User: An asparagine sits in a loop between a strand and a helix of this target, a PqqD family protein from Bacteriovoracales. How does the starting antibody Fv meet it?

Target: MANEGSHLGGNMLTKVGKLKTAEENGPIILENAEGKNYEVNSVIAFVWGKLDGATTDDKISEELSTIAQIENKEAQNVVTEAIKALQDVELVEAQA

Starting design: VH: QVQLVQSGAEVKKPGASVKVSCKASGYTFTSNSLHWVRQAPGQGLEWIGKIYPGSGETHFNQKFEDRATLTVDRSTSTVYMELSSLRSEDTAVYYCAKLSFSSRNYWGQGTTVTVSS VL: DIQMTQSPSSLSASVGDRVTITCRTSGNIILGFAWYQQKPGKAPKLLIYNTYNLEDAVPSRFSGSGSGTDYTLTISSLQPEDFATYYCQHQDLYTVTFGGGTKVEIK

This is the structural model for those sequences.
């Protein structure tokens, strides 16, 4: 829904930077806007790829819970931790 | 209790194939992936691949992708690992394992596969 | 795939020593980091899952720490039954990687 979160000025997160595609089964490398490269595991890359400014953290957590076969509460914690790590290296931004 | 019981030791010649079974019990068989890990004498642990018994979907260590096949028989709660074109360096103990991100892991007893002329 | 560099490859220690084993990953990881103990002729035994959590019946002298790319297993006071080989493991969504192992031997 287009206007979710507008009450708090919109805090939906969207990925920034780009995936530097490696060969199949190679390292996953994300490049931020400053040109810095970060190799990440597939859990982090999955969360990053879902941050499109519209997909909620709850939805990402549900998908992760299914893929990783973990409880939804644990998936929520993982998504929160992944987002914090991505913010720390400027691979996500909040939309205004 | 979760149990993983593997088939017995195998002796094979180079170029042959081996098929090791792993019978699972004590949990919902189709709800978790099962993994295969091997260990050559005096060496570390090497992951071969995994199968989701519910869908049959598989993922492999690239090293084994061309030679390893994982299959499942849901009626007997059994997974199979087949390794083809065997070489002497494939001599190892092969384990099946139920690995989880955030809970207990369970290992089969191991199956010794010896590849010799 | 994330690569695991485990160090040292072996160490000698006495009963009562504090032992530290490290595992360095090629990239940042979240979820799926574990430590295993293996004795000769036996399957690996899970010690620690999700970086910090002791598996049931594992003595409290074992602890795990780390984040990002640097992970540590510590044995606070080595006991005779702790002479074994230890492996770090990273389980990703689709693949699994083990460290090369650390053999802990009696001095």
């Amino acid at each position: 829904m287009a206007n979710e979160g507008s009450h708090l000025g919109g805090n939906m997160l969207t990925k920034v930077g780009k995936l530097k595609t490696a060969e199949e089964n190679g390292p996953i490398i994300l490049e931020n806007a400053e040109g810095k490269n970060y190799e990440v595991n597939s859990v982090i890359a999955f969360v990053w790829g879902k941050l499109d400014g519209a997909t909620t953290d709850d939805k990402i957590s549900e998908e992760l819970s299914t893929i990783a076969q973990i409880e939804n509460k644990e998936a929520q914690n993982v998504v929160t931790e992944a987002i914090k790590a991505l913010q720390d290296v400027e691979l996500v931004e909040a939309q205004a | 209790q979760v149990q993983l019981v593997q088939s017995g030791a195998e002796v094979k010649k180079p170029g042959a194939s081996v098929k090791v079974s792993c019978k699972a019990s004590g949990y919902t068989f189709t709800s978790n992936s099962l993994h295969w890990v091997r260990q050559a004498p005096g060496q570390g642990l090497e992951w071969i691949g995994k199968i989701y018994p519910g869908s049959g979907e598989t993922h492999f260590n690239q090293k084994f992708e061309d030679r390893a096949t994982l299959t499942v028989d849901r009626s007997t709660s059994t997974v199979y690992m087949e390794l083809s074109s065997l070489r002497s360096e494939d001599t190892a103990v092969y384990y099946c394992a139920k690995l989880s991100f955030s809970s207990r892991n369970y290992w089969g007893q191991g199956t010794t596969v010896t590849v010799s002329s | 795939d994330i690569q695991m560099t485990q160090s040292p490859s072996s160490l000698s220690a006495s009963v009562g020593d504090r032992v530290t084993i490290t595992c360095r990953t090629s990239g940042n990881i979240i979820l799926g980091f574990a430590w295993y103990q293996q004795k000769p002729g036996k399957a690996p035994k899970l010690l620690i899952y999700n970086t910090y959590n002791l598996e049931d019946a594992v003595p409290s002298r074992f602890s795990g720490s780390g984040s990002g790319t640097d992970y540590t297993l510590t044995i606070s006071s080595l006991q005779p039954e702790d002479f074994a080989t230890y492996y770090c493991q990273h389980q990703d969504l689709y693949t699994v990687t083990f460290g090369g192992g650390t053999k802990v031997e009696i001095k």

Advisor: That residue, Asn41, is surrounded by the light chain's CDR1 and CDR3, while the heavy chain reaches Ala68, Gln69 and Ile70. H: and L: mark the antibody's chains, each numbered sequentially, and unprefixed residues are the target's. All structures and binding changes here come from a model's prediction of each variant's interface, not from measurement.

User: What does H:Phe101Tyr + L:Ile30Leu + L:Asn50Thr + L:Leu93Phe do?

Advisor: H:Phe101 rests on Ala68 and Ile70, and L:Asn50 grazes Glu74. L:Ile30 lies against Ile44, Val78, Glu81 and Ala82, and L:Leu93 against Ser42, Val43, Phe46 and Ile67. The combination is predicted to be damaging. L:Phe93 reaches further, to Leu64 and Ala68, but the pose shifts, and backbone hydrogen bonds to Asn41 and Ser42 disappear. The larger side chains may fit only by displacing the antibody.

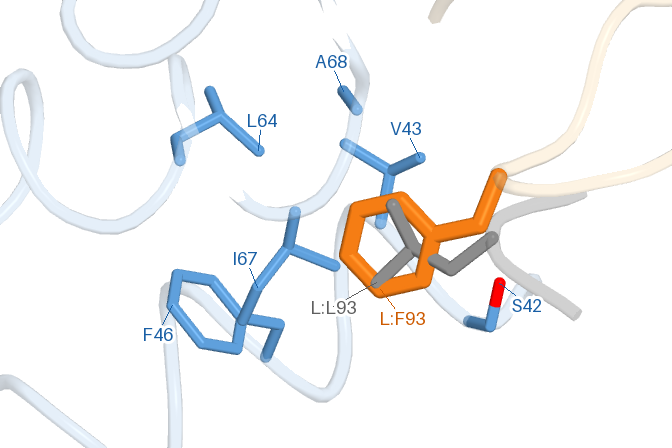
L:Leu93Phe is shown with Ser42, Val43, Phe46, Leu64, Ile67 and Ala68, the old side chain in gray, the new in orange and the target's residues in blue. Only one of the repeated predictions is pictured each time, with dashes for its possible hydrogen bonds; a bond that most other predictions lack is treated as absent in the text.

User: And H:Ser102Ile + L:Gly27Ala + L:Leu31Gly + L:Asp92Glu?

Advisor: H:Ser102 and L:Gly27 hardly meet the target. L:Leu31 covers Val43 and Val78, and L:Asp92 sits against Asn41 while hydrogen bonding to Ser42. This set is predicted to be severely damaging, with no reliable pose. Removing the leucine side chain or lengthening the acid could each be responsible.

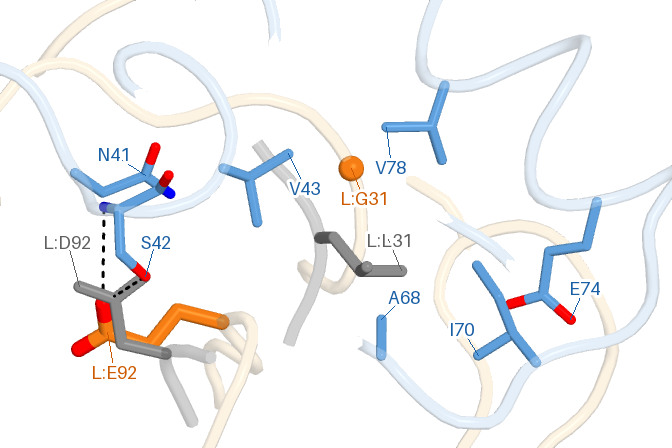
L:Asp92Glu and L:Leu31Gly appear with target residues including Asn41, Ser42, Val43 and Val78.

User: How does H:Ser31Asp + L:Asn28Leu fare?

Advisor: H:Ser31 makes a backbone hydrogen bond to Gln69, and L:Asn28 pairs its backbone with those of Glu39 and Asn41. The pair is predicted to be advantageous and becomes the working design. L:Leu28 keeps the pairing and adds packing against Tyr38, Val40 and Val89. H:Asp31 only brushes Gln69, which now bonds to H:Glu57. Covering the hydrophobic patch is a plausible source of the gain, though neither substitution is tested alone.

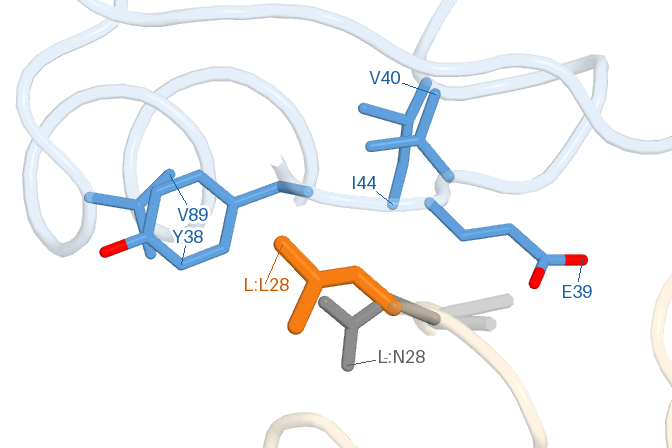
L:Asn28Leu is drawn beside Tyr38, Glu39, Val40, Ile44 and Val89.

User: What about L:Asp92Leu?

Advisor: In the working design, L:Asp92 hydrogen bonds to Asn41 and to the backbone of Ser42 and Val43. Leucine is predicted to be highly damaging. It still touches Asn41 but makes none of those bonds. Backbone NH groups at the start of a helix lack partners within it, so a carboxylate probably caps them in a way a hydrocarbon cannot.

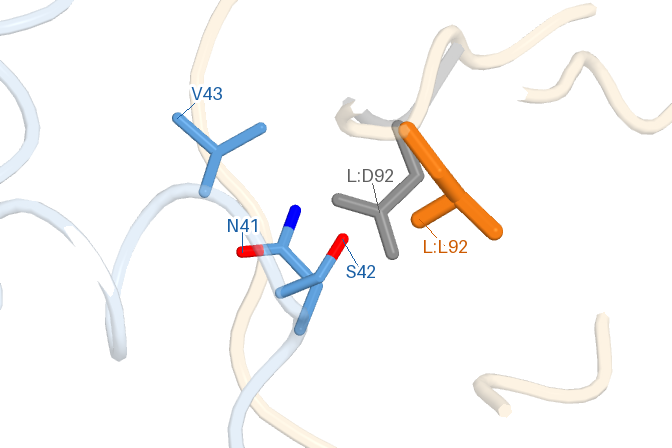
L:Asp92Leu is shown at Asn41, Ser42 and Val43.

User: What happens with H:Ser100Ile + L:Leu93Ala?

Advisor: H:Ser100 skims Glu74, while L:Leu93 nestles among Ser42, Val43, Ile67 and Ala68. Together the substitutions are predicted to be very damaging, and no dependable pose emerges. Alanine may leave a hydrophobic hollow unfilled, although the added bulk of H:Ile100 could also interfere.

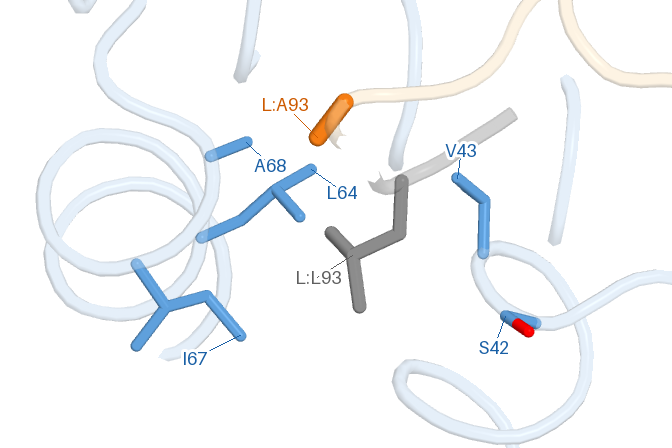
L:Leu93Ala, laid onto the earlier design's pose, appears with Ser42, Val43, Leu64, Ile67 and Ala68.

User: And H:Phe101Leu + L:Ile29Trp?

Advisor: H:Phe101 now contacts Val43, Ile70, Glu74 and Val78, and L:Ile29 leans on Asn41. This design is predicted to be strongly damaging. H:Leu101 keeps Val78 and a backbone bond to Glu74. L:Trp29 scarcely reaches Asn41, which loses hydrogen bonds to L:Leu28 and L:Asp92. The large ring may be distorting the loops around that asparagine.

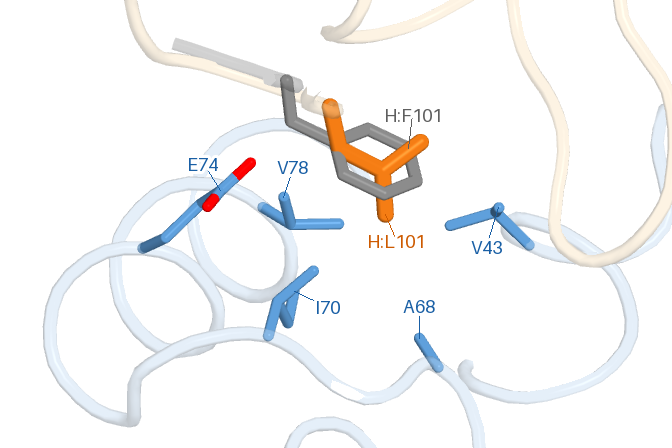
H:Phe101Leu is drawn with Val43, Ala68, Ile70, Glu74 and Val78.

User: What does L:Asp92Phe do?

Advisor: It replaces the aspartate bonded to Asn41 and the start of the helix, and is predicted to be severely damaging. The ring packs against Asn41 without hydrogen bonding. New heavy chain bonds to Gln69 and Glu71 apparently cannot make up for the lost cap.

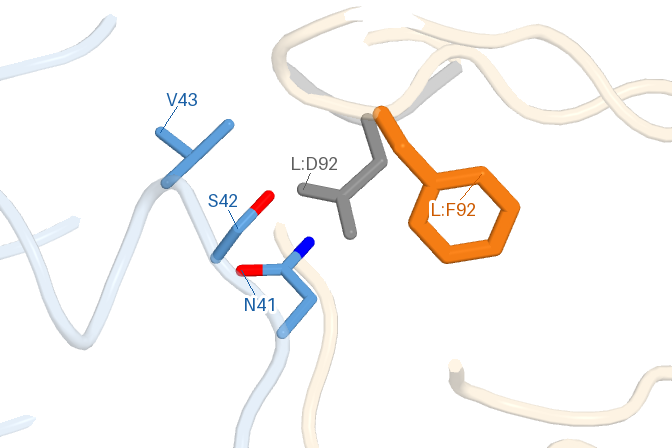
L:Asp92Phe appears beside Asn41, Ser42 and Val43.

User: How about L:Ile29Tyr?

Advisor: L:Ile29 packs only against Asn41. Tyrosine here is predicted to be highly damaging. It keeps that contact, but L:Asp92 loses its bond to Asn41 and L:Leu28 leaves Val89, while a few contacts form elsewhere. As with tryptophan, an aromatic side chain seems to unsettle its neighbors.

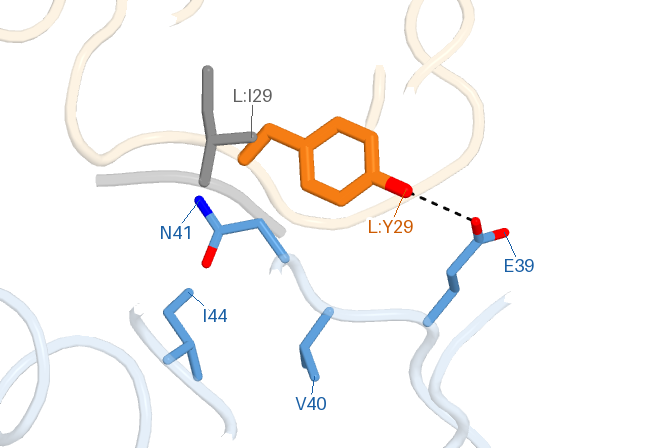
L:Ile29Tyr is shown with Glu39, Val40, Asn41 and Ile44.

User: And L:Gly27Tyr + L:Asp92Lys?

Advisor: L:Gly27 lightly touches Glu39, and L:Asp92 caps the helix. Changing both is predicted to be very damaging, leaving the pose uncertain. Lysine cannot accept the backbone's hydrogen bonds, and its positive charge is a poor match for a helix's amino end. The tyrosine may add trouble of its own.

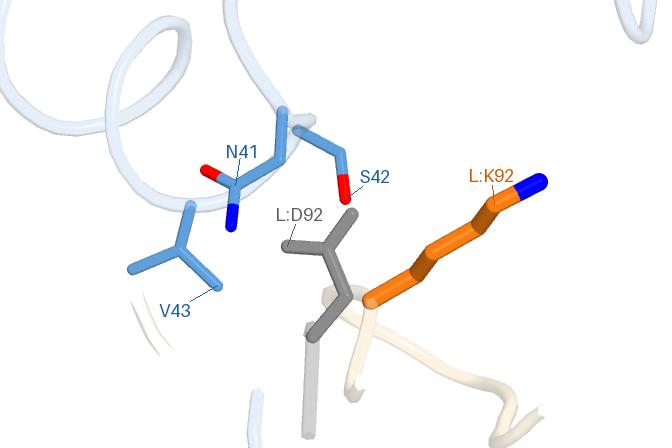
L:Asp92Lys is drawn with Asn41, Ser42 and Val43.

User: What comes of L:Tyr94Asp?

Advisor: L:Tyr94 makes only a glancing contact with Ile67. Aspartate is predicted to be advantageous, so it joins the working design. It has no steady target contact itself, but nearby L:Asp92 gains a hydrogen bond to the Ser42 side chain. The benefit may be indirect, through how the loop sits.

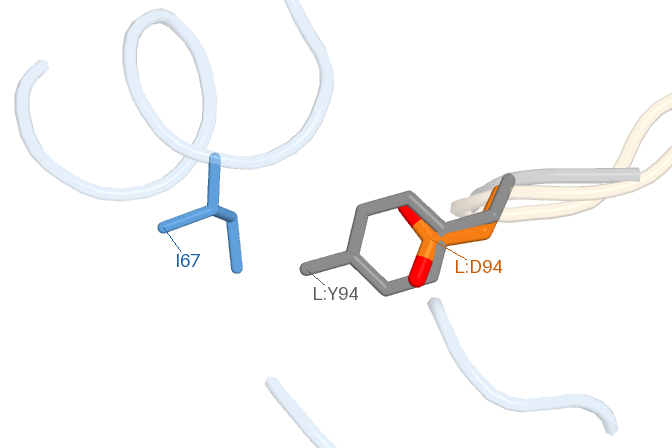
L:Tyr94Asp is shown near Ile67.

User: What about H:Phe101Leu by itself?

Advisor: The phenylalanine lies across Val43, Ile70, Glu74 and Val78, with a backbone bond to Glu74. Leucine is predicted to be tolerated, with essentially no change, and the working design keeps phenylalanine. H:Leu101 rests on Ala68 instead. The ring appears dispensable, which points toward L:Ile29Trp as the problem in the earlier pairing.

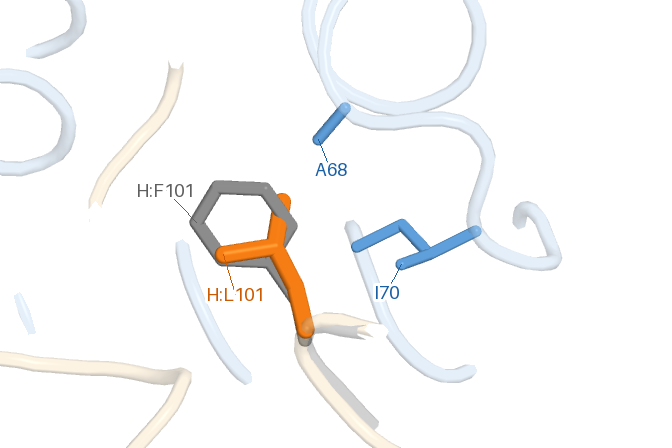
H:Phe101Leu appears with Ala68 and Ile70, the old binder laid onto the new pose.

User: And H:Phe101Leu + L:Ile30Val + L:Leu31Asn + L:Asp94Trp?

Advisor: H:Phe101 has those same contacts, and L:Asp94 has no steady ones. L:Ile30 touches Ile44, Val78, Glu81 and Ala82, and L:Leu31 touches Asn77, Val78 and Glu81. The set is predicted to be advantageous, and all four substitutions enter the working design. L:Trp94 packs against Ile67 and hydrogen bonds to its backbone. L:Val30 trades Val78 for Val43, L:Asn31 keeps only Val78, and H:Leu101 covers Ile70, Glu74 and Val78. The indole's combination of broad surface and NH donor may help, but its share cannot be separated from the rest.

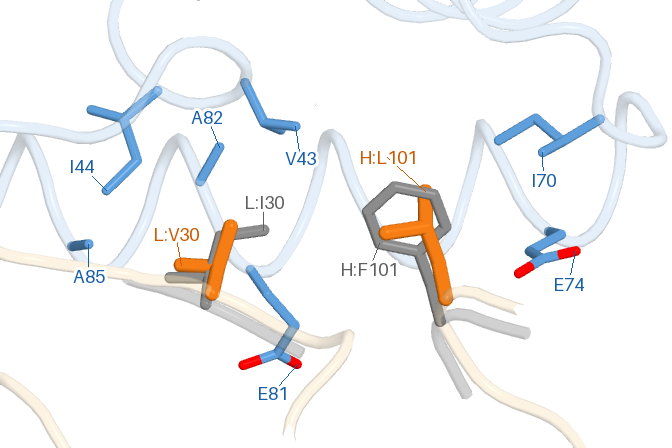
L:Ile30Val and H:Phe101Leu are drawn with Val43, Ile44, Ile70, Glu74, Glu81, Ala82 and Ala85.

User: How does L:Asp92His + L:Trp94Met fare?

Advisor: L:Asp92 bonds to Asn41, Ser42 and Val43, while L:Trp94 holds Ile67. Replacing them is predicted to be severely damaging, and the model settles on no trustworthy pose. Histidine is polar but probably cannot reproduce the compact carboxylate's bonds, and methionine lacks the indole's donor.

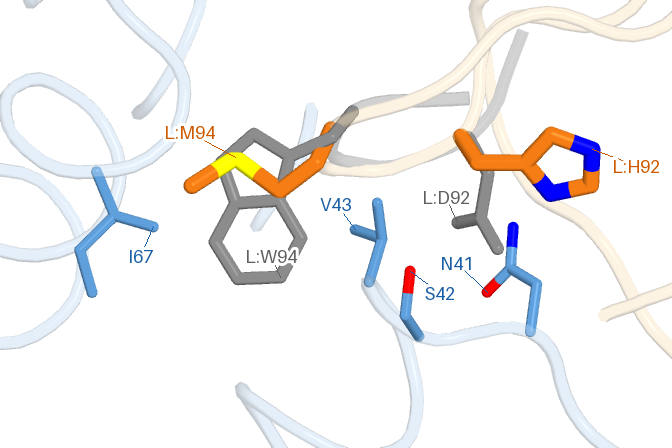
L:Asp92His and L:Trp94Met appear with Asn41, Ser42, Val43 and Ile67.

User: What does L:Leu28Phe do?

Advisor: L:Leu28 covers Tyr38, Val40 and Val89 and pairs with the backbone of Glu39 and Asn41. Phenylalanine is predicted to be damaging. The pairing survives, as do the Tyr38 and Val89 contacts, but Val40 is lost. A flat ring likely fits this patch less closely than a branched side chain.

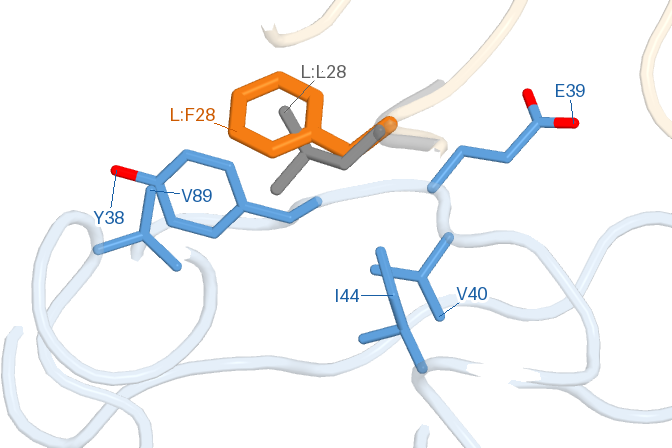
L:Leu28Phe is shown with Tyr38, Glu39, Val40, Ile44 and Val89.

User: And L:Leu28Asn + L:Asn31Leu?

Advisor: These restore two starting residues, replacing the leucine on the hydrophobic patch and the asparagine against Val78. The reversal is predicted to be strongly damaging. L:Asn28 adds a bond to the Glu39 backbone but gives up Tyr38, Val40 and Val89. L:Leu31 touches Val78 and Glu81, and L:Trp94 loses its bond to Ile67. Uncovering the patch probably contributes to the loss.

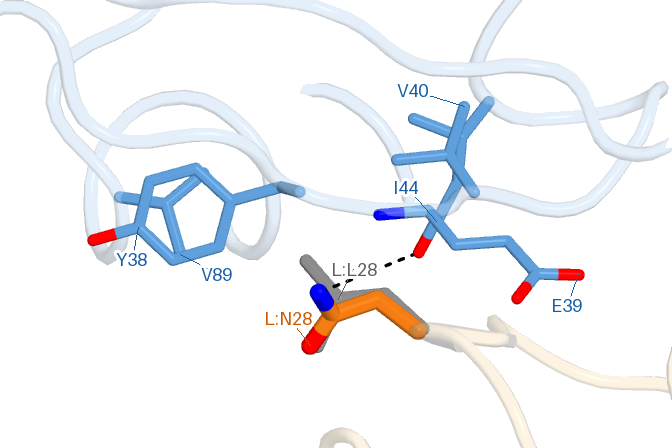
L:Leu28Asn is drawn beside Tyr38, Glu39, Val40, Ile44 and Val89.

User: What about H:Leu101Tyr + L:Ile29Tyr?

Advisor: H:Leu101 packs against Ile70, Glu74 and Val78, with a backbone bond to Glu74, and L:Ile29 rests on Asn41. The two tyrosines are predicted to be highly damaging. H:Tyr101 retains only Ile70 and Val78. L:Tyr29 just grazes Asn41 and Ile44, and L:Asp92 again loses its Asn41 bond. Since L:Ile29Tyr is predicted to be damaging alone, it may explain much of this.

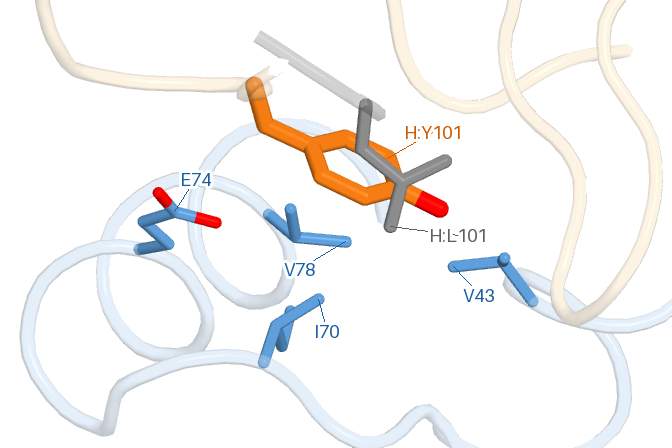
H:Leu101Tyr appears with Val43, Ile70, Glu74 and Val78.

User: What happens with H:Tyr52Thr?

Advisor: H:Tyr52 lies against Gln69. Threonine is predicted to be tolerated, making no real difference, so tyrosine stays. The smaller residue still touches Gln69. The bonds from H:Glu57 to Gln69 and L:Trp94 to Ile67 disappear, while L:Leu93 gains one to Ser42. This edge of the interface seems able to rearrange at little cost.

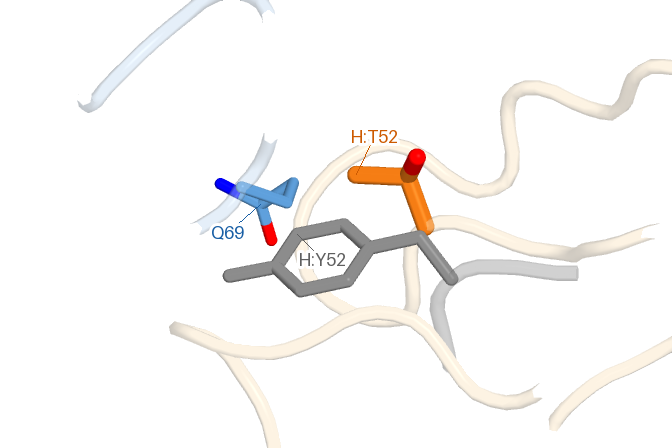
H:Tyr52Thr is shown beside Gln69.

User: And H:Ser102Asn + L:Leu28Gln?

Advisor: H:Ser102 makes a backbone bond to Glu74, and L:Leu28 covers the hydrophobic patch. This pair is predicted to be very damaging. H:Asn102 keeps its bond and adds packing on Glu74, though H:Leu101 leaves Ile70. L:Gln28 preserves the backbone pairing but, of the patch, touches only Val40. A polar amide again seems a poor replacement for leucine, although the heavy chain change may share the blame.

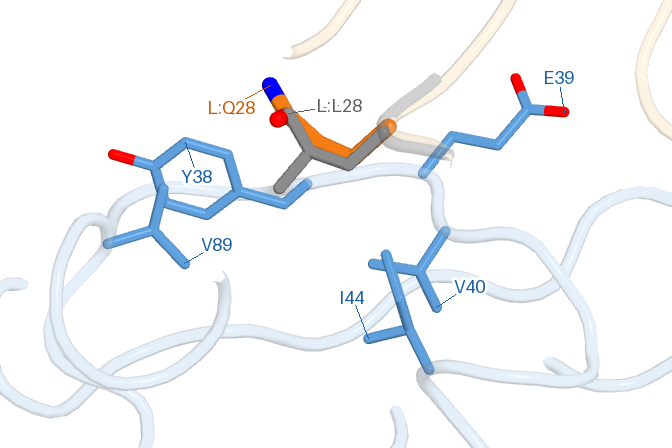
L:Leu28Gln is drawn with Tyr38, Glu39, Val40, Ile44 and Val89.

User: Which design comes out best overall?

Advisor: The working design carrying H:Ser31Asp + H:Phe101Leu + L:Asn28Leu + L:Ile30Val + L:Leu31Asn + L:Tyr94Trp. It is predicted to bind far better than the start, with a confidently modelled interface.

Final design: VH: QVQLVQSGAEVKKPGASVKVSCKASGYTFTDNSLHWVRQAPGQGLEWIGKIYPGSGETHFNQKFEDRATLTVDRSTSTVYMELSSLRSEDTAVYYCAKLSLSSRNYWGQGTTVTVSS VL: DIQMTQSPSSLSASVGDRVTITCRTSGLIVNGFAWYQQKPGKAPKLLIYNTYNLEDAVPSRFSGSGSGTDYTLTISSLQPEDFATYYCQHQDLWTVTFGGGTKVEIK

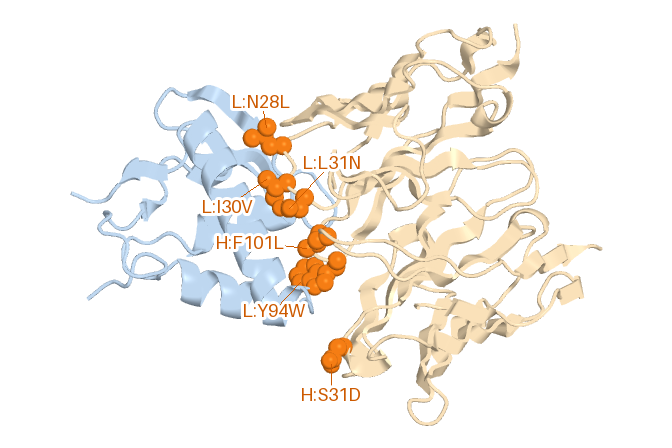
The whole final complex shows the target in pale blue, the binder in pale orange and the side chains that differ from the start as orange spheres.

User: So what does this target want from a binder?

Advisor: The predictions favor a precise light chain fit around Asn41. L:Asp92 supplies a short carboxylate that bonds to Asn41, Ser42 and the backbone of Val43, and every design replacing it fares much worse. L:Leu28 combines backbone pairing with branched hydrophobic cover for Tyr38, Val40 and Val89, while L:Ile29 seems to keep both residues in place.

Around that core, the favored design has medium-sized aliphatic side chains at L:Val30 and L:Leu93, and L:Trp94 against Ile67, though the evidence for these comes from combined substitutions. The heavy chain is more forgiving where tested singly: phenylalanine or leucine serves at H:101, and tyrosine or threonine at H:52.

The predictions argue against giving up the aspartate at L:92, putting aromatic rings at L:29, or using phenylalanine or polar amides at L:28. New contacts at the edges do not appear to repay a disturbed fit around Asn41.